Scientist: Which surface of this bacterial glutaredoxin domain-containing protein does our antibody Fv cover?

The target sequence is MLDSKTTQITIYSTVWCGSCKTAKRFLSDQGFGFTEIDIEKENISREEMASMTKGLTVPQIVINSEPIGGFEDLLEYFK

The starting antibody is VH: QVQLQQPGAELVQPGTSVRLSCKASGYNYISDYIHWVKQRPGQGLEWIGEIIFFYGDTNYNEKFKTKATLTVDKSSSTAYMQLSSLTSEDSAVYYCTRESPKPQTIGYWGQGTLVTVSA VL: DIQMTQSPASLSASVGETVTITCRASGNIKINIAWYQQKQGKSPQLLVYNASRLLDGVPSRFSGSESGTQYSLKINSLQPEDFGSYYCQHRSDYSITFGSGTKLELK

Backbone model:
Amino acid sequence: MLDSKTTQITIYSTVWCGSCKTAKRFLSDQGFGFTEIDIEKENISREEMASMTKGLTVPQIVINSEPIGGFEDLLEYFK
Amino acid sequence: QVQLQQPGAELVQPGTSVRLSCKASGYNYISDYIHWVKQRPGQGLEWIGEIIFFYGDTNYNEKFKTKATLTVDKSSSTAYMQLSSLTSEDSAVYYCTRESPKPQTIGYWGQGTLVTVSA
Amino acid sequence: DIQMTQSPASLSASVGETVTITCRASGNIKINIAWYQQKQGKSPQLLVYNASRLLDGVPSRFSGSESGTQYSLKINSLQPEDFGSYYCQHRSDYSITFGSGTKLELK
């Protein structure tokens, strides 16, 4: 069970990403905060993101320093 | 096998409404967007809107906001588009398409439904 | 919103030729563009996503590229199965925009 006070969540995103909006809404609905990294604003290439996460597409979600993948993987993680 | 099943054709009268169906099968659809696209004979593709099964949230092309209504039924894995106040301009093929998370883009298309609005 | 201006509207070419189709975005879309092929009487099929990434199974003679707000689909050494219509597509959080299309015909 994840404790919202101690769980650190990072989302790699872009402004142009519908699934990123949905992932952020899902986390908020579950009571969690998160740090958002906009890869376009931060000039992070998709290849650079993939080297730090699980893939080339946004969102990419990291929970307590563990990359877990995208929105589908987030849903599985919270089952 | 991933499939989006659409009826092949609908013949309808002007001034009426029609509800087009798009049944998803063969994949985990809960996190996917379903998009609807119009193509008149000999014309290009026009995006109508999108809906996600998980929340039922929609976004529409402004051109179609009063013409189309998108819904989903999670229990039957089916997305719907209702077209209202039909005119000859609505005669077209209507595709449903799937935006999957891997790759994050539209990759699977239904076969399309040919809507014919008869005079 | 972002408009996609696609050119040319039609293009005649022979088997073995190399052709380039372009889309110009009205604003900064980075790599949020895809390319589709539609053969007569068929549904569109994805070729390229994120400007330059080929979908698995798409022949390597297809390539996508970008320069500023101009995006290109290049088809090297055309094959008979490559004739048809091509569309660019931009995806945002709230909408999708297709280019007007390019009909690639056998000369």

Colleague: It covers a patch of helices and loops. Target residues Phe26, Phe71 and Leu75 offer a hydrophobic surface, Lys21, Arg25 and Asp29 add charge, and Trp16, Thr57 and Val58 lie in loops. Antibody residues are labelled HC for heavy chain or LC for light chain and numbered sequentially along each; unlabelled residues are the target's. All structures and binding effects here are computational predictions, not measurements.

Scientist: What does the first step, HC p.Asn28Val/p.Phe54Tyr/p.Tyr55Arg with LC p.Tyr94Lys, do?

Colleague: Computed binding goes down. In the starting antibody, HC Phe54 rests against Phe26 and Leu75, HC Tyr55 lies on Thr22 and Arg25 and hydrogen-bonds to Asp29, and LC Tyr94 meets Lys21. The variant cannot be placed reliably, but its new positive charges may be repelled by Arg25 and Lys21.

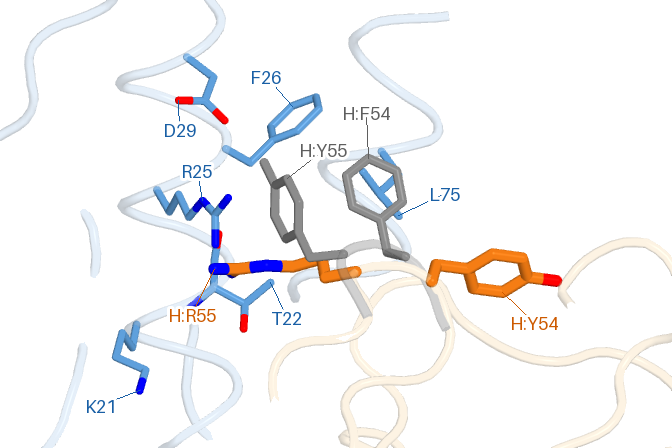
HC p.Phe54Tyr/p.Tyr55Arg is overlaid on the earlier pose near Arg25, Phe26 and Leu75, with old side chains gray, new ones orange and target residues blue. In every panel, a dashed line is a polar contact in that particular model; a bond that most other predictions lack is treated as absent in the text.

Scientist: And HC p.Tyr55Lys with LC p.Asn50Tyr?

Colleague: The pair is expected to reduce affinity. LC Asn50, in CDR-L2, has no stable contact to lose, while HC 55 again trades a ring for a positive charge beside Arg25. With no dependable structure and two substitutions, the cause stays open.

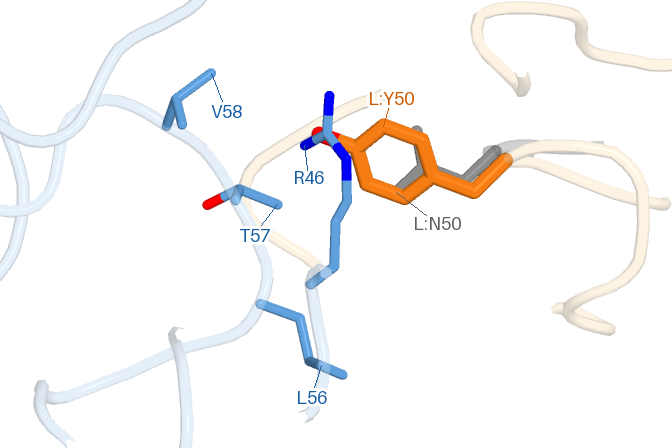
LC p.Asn50Tyr is overlaid on the earlier pose near Arg46, Leu56, Thr57 and Val58.

Scientist: What about LC p.Ile96Leu?

Colleague: Computed binding is essentially unchanged, so the parent sequence, our best so far, is still the starting one. Neither of these similar side chains engages the target consistently from this CDR-L3 position.

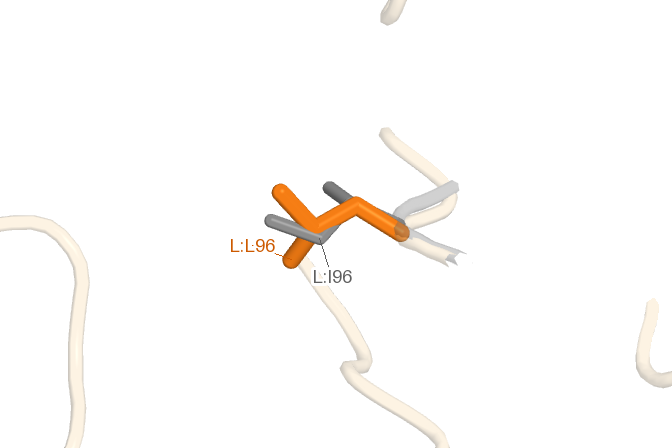
LC p.Ile96Leu is shown with the old binder overlaid on the new pose.

Scientist: How does HC p.Tyr55Arg fare alone?

Colleague: It is predicted to bind more weakly. Its pose is uncertain, but this step isolates the CDR-H2 substitution. Arginine might in principle pair with Asp29; losing the ring and bringing a like charge to Arg25 probably matter more.

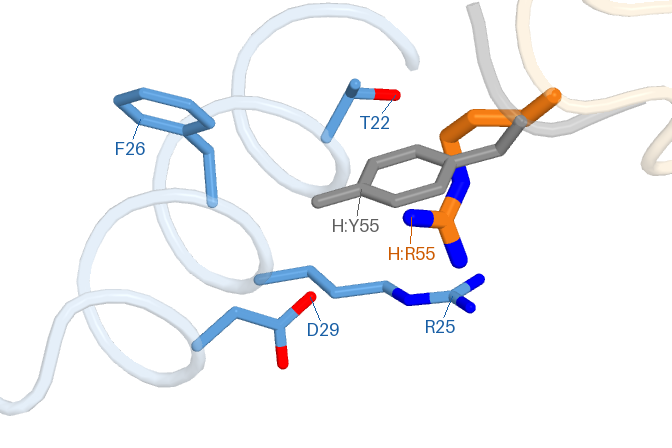
HC p.Tyr55Arg is overlaid on the earlier pose beside Thr22, Arg25 and Asp29.

Scientist: What comes of HC p.Ser31Thr/p.Tyr55Phe with LC p.Ser92Gly/p.Asp93Glu?

Colleague: Computed binding goes up, and this becomes the parent sequence. HC Phe55 stays against Thr22 and Arg25 without the Asp29 hydrogen bond, suggesting that the hydroxyl is dispensable. HC Thr31 still meets Phe71, and LC Gly92 still grazes Trp16. The longer LC Glu93 reaches Val15 as well as Trp16 and adds a backbone hydrogen bond to Lys21, while LC Asn32 gains a hydrogen bond to Glu40. No single substitution can take the credit.

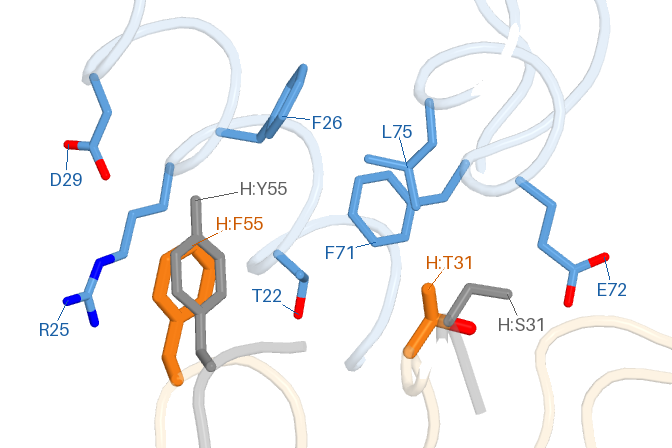
HC p.Ser31Thr/p.Tyr55Phe appears with Thr22, Arg25, Asp29 and Phe71.

Scientist: And HC p.Tyr29Thr/p.Pro101His/p.Lys102His with LC p.Ile31Trp?

Colleague: That set is computed to be unfavorable. Beforehand, HC Pro101 and HC Lys102 only brush the target around Thr57, and the other two make no lasting contact. The variant has no reliable pose, so contacts do not explain the result.

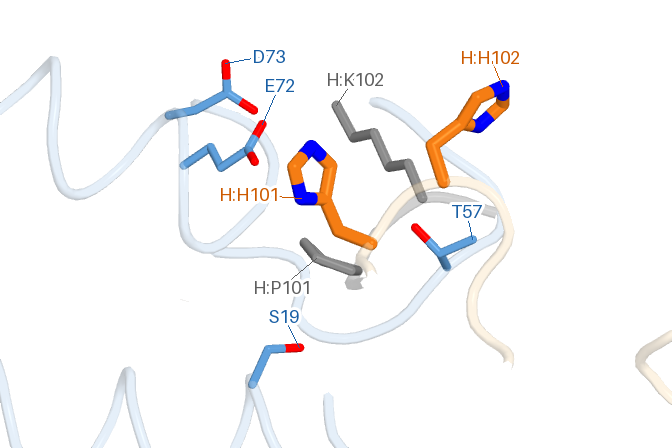
HC p.Pro101His/p.Lys102His is overlaid on the earlier pose near Ser19, Thr57 and Glu72.

Scientist: What happens with LC p.Asn32Ile?

Colleague: It is expected to reduce affinity. LC Asn32, in CDR-L1, sits against Trp16 and hydrogen-bonds to both Trp16 and Glu40. The new arrangement is uncertain, but isoleucine's side chain can form neither bond, a plausible reason for the loss.

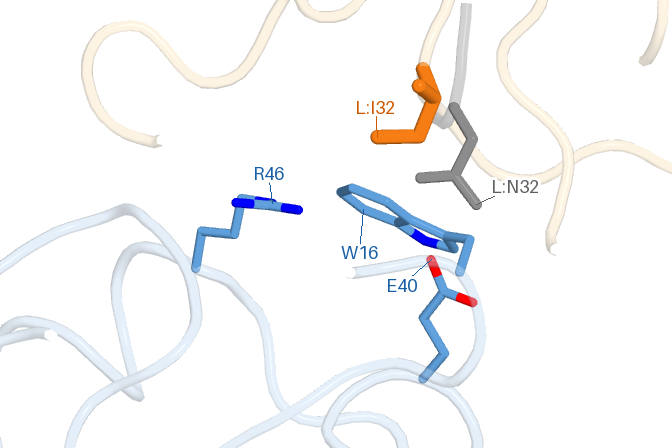
LC p.Asn32Ile appears with Trp16, Glu40 and Arg46.

Scientist: What about HC p.Pro101Gly/p.Gln104Asp, in CDR-H3?

Colleague: Computed binding goes down. HC Gln104 lies against Trp16, Thr57 and Val58 and hydrogen-bonds to the Val58 backbone, whereas the shorter aspartate merely grazes Arg46. The contacts of LC Arg91 with Trp16 and LC Asn32 with Glu40 also go, although HC Asn28 gains a hydrogen bond to Glu72. Glycine may loosen the loop, but the two effects cannot be separated.

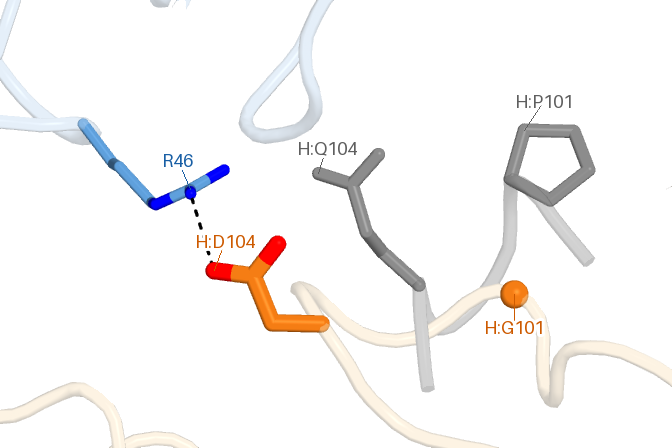
HC p.Pro101Gly/p.Gln104Asp appears near Arg46, with the old binder overlaid on the new pose.

Scientist: And HC p.Phe55Asp?

Colleague: Predicted affinity holds about level, and the parent sequence keeps phenylalanine. Aspartate exchanges the ring's contact with Thr22 and Arg25 for a salt bridge to Arg25, apparently an even trade. Elsewhere, HC Phe54 picks up Phe71, among other gains, while LC Asn32 loses its bond to Glu40.

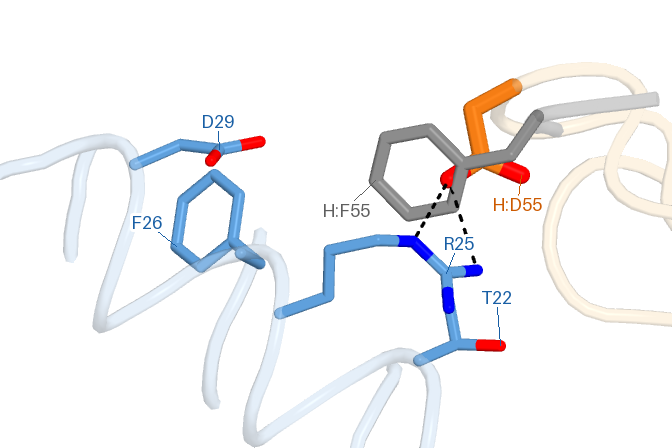
HC p.Phe55Asp appears with Thr22, Arg25, Phe26 and Asp29.

Scientist: How does HC p.Tyr33Asp/p.Phe55Glu with LC p.Arg53Lys/p.Tyr94Arg fare?

Colleague: It is predicted to bind far more weakly. In the parent sequence, HC Tyr33 covers Gly18, HC Phe55 meets Thr22 and Arg25, LC Arg53 forms a salt bridge with Glu47, and LC Tyr94 skims Lys21. No trustworthy pose emerges once all four change. Since aspartate is tolerated at HC 55, negative charge there is unlikely to be the whole explanation.

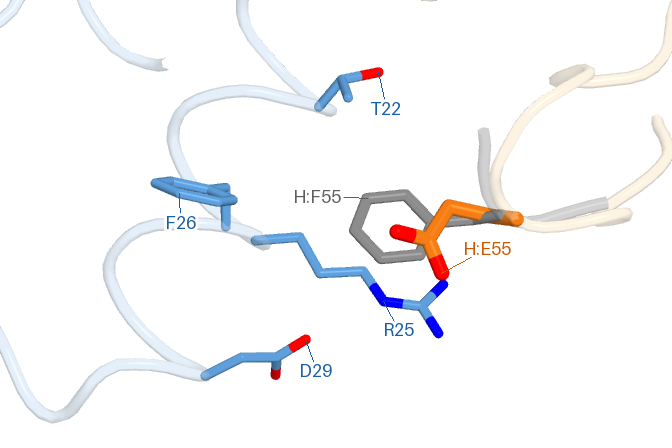
HC p.Phe55Glu is overlaid on the earlier pose beside Thr22, Arg25 and Asp29.

Scientist: What does HC p.Ile52Asp/p.Gln104Asp do?

Colleague: It is expected to enhance affinity, and both substitutions enter the parent sequence. HC 52 grazes Thr22 before and after. HC Asp104 gives up glutamine's hold on Trp16, Thr57 and Val58, and LC Asn32 loses Glu40, while HC Glu99 gains a hydrogen bond to the Gly18 backbone. These contacts explain the gain poorly. The same HC 104 substitution accompanies a loss when paired with HC p.Pro101Gly, so its partner seems to matter.

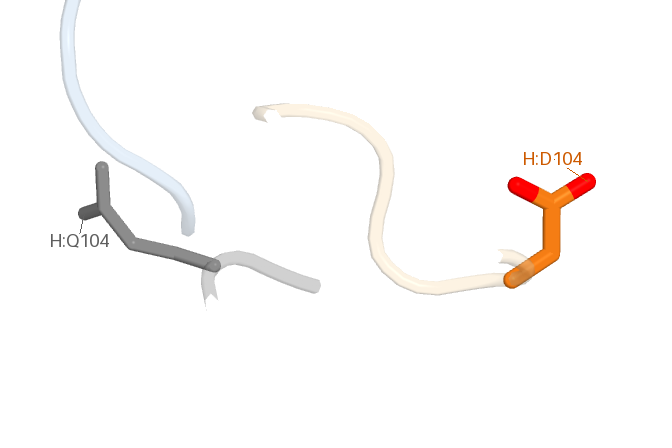
HC p.Gln104Asp is shown with the old binder overlaid on the new pose.

Scientist: And HC p.Thr31Arg/p.Tyr33Asn, in CDR-H1?

Colleague: The pair is computed to be unfavorable. HC Thr31 touches Phe71 and Glu72, but arginine retains only Glu72. HC Asn33 just brushes Gly18 and Thr22, where tyrosine rests on Gly18, and the HC Glu99 hydrogen bond disappears. Any of these losses could contribute.

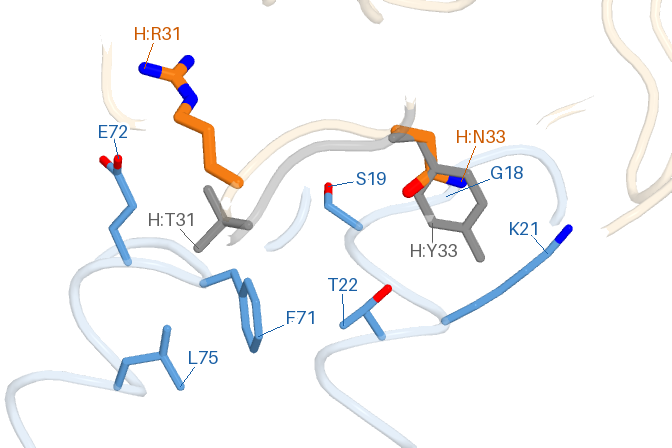
HC p.Thr31Arg/p.Tyr33Asn appears with Gly18, Thr22, Phe71 and Glu72.

Scientist: What about HC p.Tyr33Thr?

Colleague: Computed binding goes up sharply, making this the parent sequence. Threonine only skims Gly18 and Ser19, so its own contacts hardly account for the effect, though HC Asp57 now settles against Arg25. Removing the bulky ring may let the surrounding loops seat better. Smallness is no guarantee: aspartate and asparagine here belong to variants predicted to be weaker, albeit alongside other substitutions.

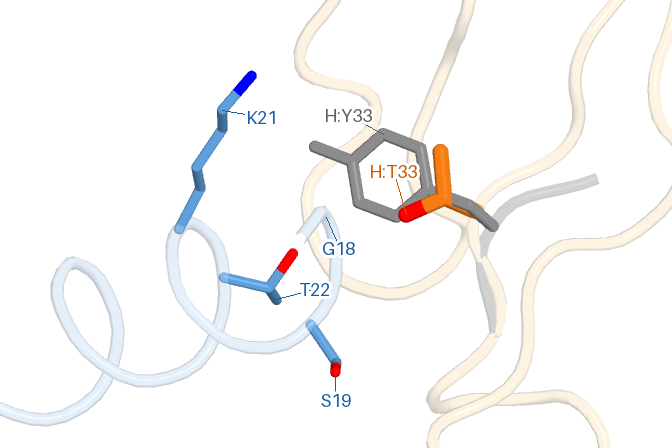
HC p.Tyr33Thr appears with Gly18, Ser19, Lys21 and Thr22.

Scientist: What comes of HC p.Thr31Ala/p.Glu99Val/p.Pro101His with LC p.Arg91Ile?

Colleague: That set is expected to reduce affinity greatly. HC Ala31 keeps Phe71 but loses Glu72. Hydrogen bonds involving backbone atoms vanish between HC 99 and Gly18, HC 101 and Thr57, and LC 91 and Trp16, and LC Lys30 lets go of Glu40 and Asn43. HC His101 and LC Ile91 both lie against Trp16, but that contact apparently cannot replace the polar network.

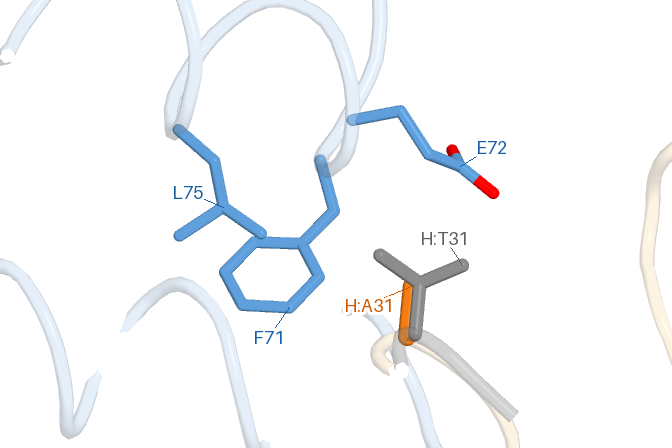
HC p.Thr31Ala appears with Phe71, Glu72 and Leu75.

Scientist: And HC p.Pro103Arg with LC p.Arg53Val?

Colleague: This variant is predicted to bind more weakly. Valine removes the CDR-L2 salt bridge to Glu47, and arginine loses proline's light touch on Thr57. CDR-H3 also rearranges its contacts, gaining Arg46 and Trp16 but losing hydrogen bonds to Thr57 and Val58. Either the missing charge pair or the altered loop could be responsible.

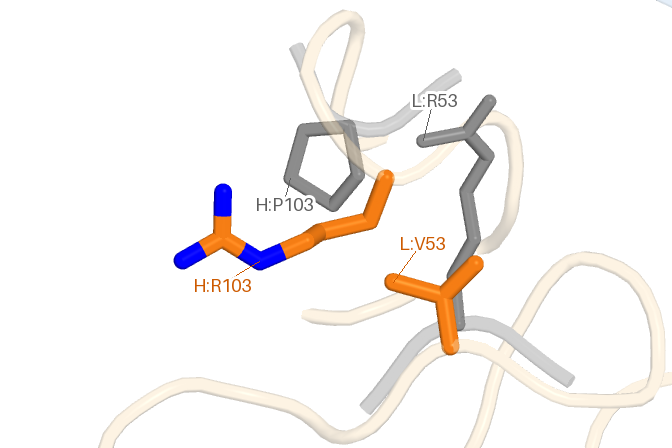
HC p.Pro103Arg and LC p.Arg53Val are shown with the old binder overlaid on the new pose.

Scientist: Which design is best overall?

Colleague: The one carrying HC p.Ser31Thr/p.Tyr33Thr/p.Ile52Asp/p.Tyr55Phe/p.Gln104Asp and LC p.Ser92Gly/p.Asp93Glu. It is predicted to bind far more tightly than the start, with a confidently modelled interface.

Its sequence is VH: QVQLQQPGAELVQPGTSVRLSCKASGYNYITDTIHWVKQRPGQGLEWIGEIDFFFGDTNYNEKFKTKATLTVDKSSSTAYMQLSSLTSEDSAVYYCTRESPKPDTIGYWGQGTLVTVSA VL: DIQMTQSPASLSASVGETVTITCRASGNIKINIAWYQQKQGKSPQLLVYNASRLLDGVPSRFSGSESGTQYSLKINSLQPEDFGSYYCQHRGEYSITFGSGTKLELK

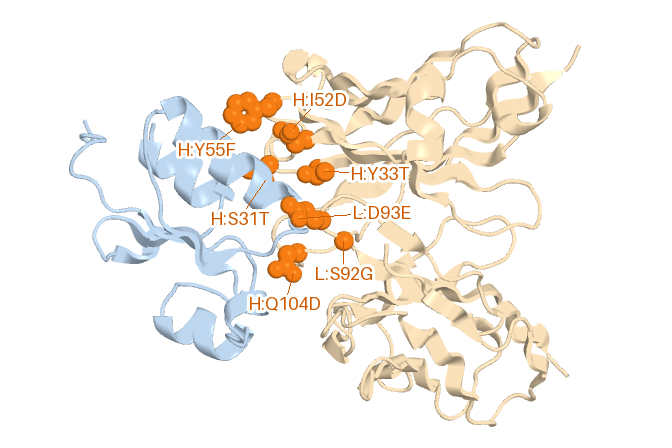
The whole complex shows the target in pale blue, the binder in pale orange and the substituted side chains as orange spheres.

Scientist: So what does this target want from a binder?

Colleague: The predictions favor aromatic contact with the helices, surrounded by matching polar groups. HC Phe54 covers Thr22, Phe26, Phe71 and Leu75, and HC Thr31 meets Phe71 and Glu72. HC 55 accepts phenylalanine or aspartate beside Arg25. Threonine at HC 33, facing Gly18, gives the clearest individual gain.

In the final model, acidic HC Glu50, HC Asp57 and HC Asp104 pair with Lys21, Arg25 and Arg46 respectively, and LC Arg53 pairs with Glu47. HC Glu99, HC Asp104 and LC Arg91 hydrogen-bond to the target backbone, while LC Asn32 rests on Trp16.

The predictions argue against arginine at HC 55 and isoleucine at LC 32. More tentatively, because the evidence comes from combined substitutions, they disfavor lysine at HC 55, replacing the CDR-H3 prolines, and exchanging charged contact residues for hydrophobic ones.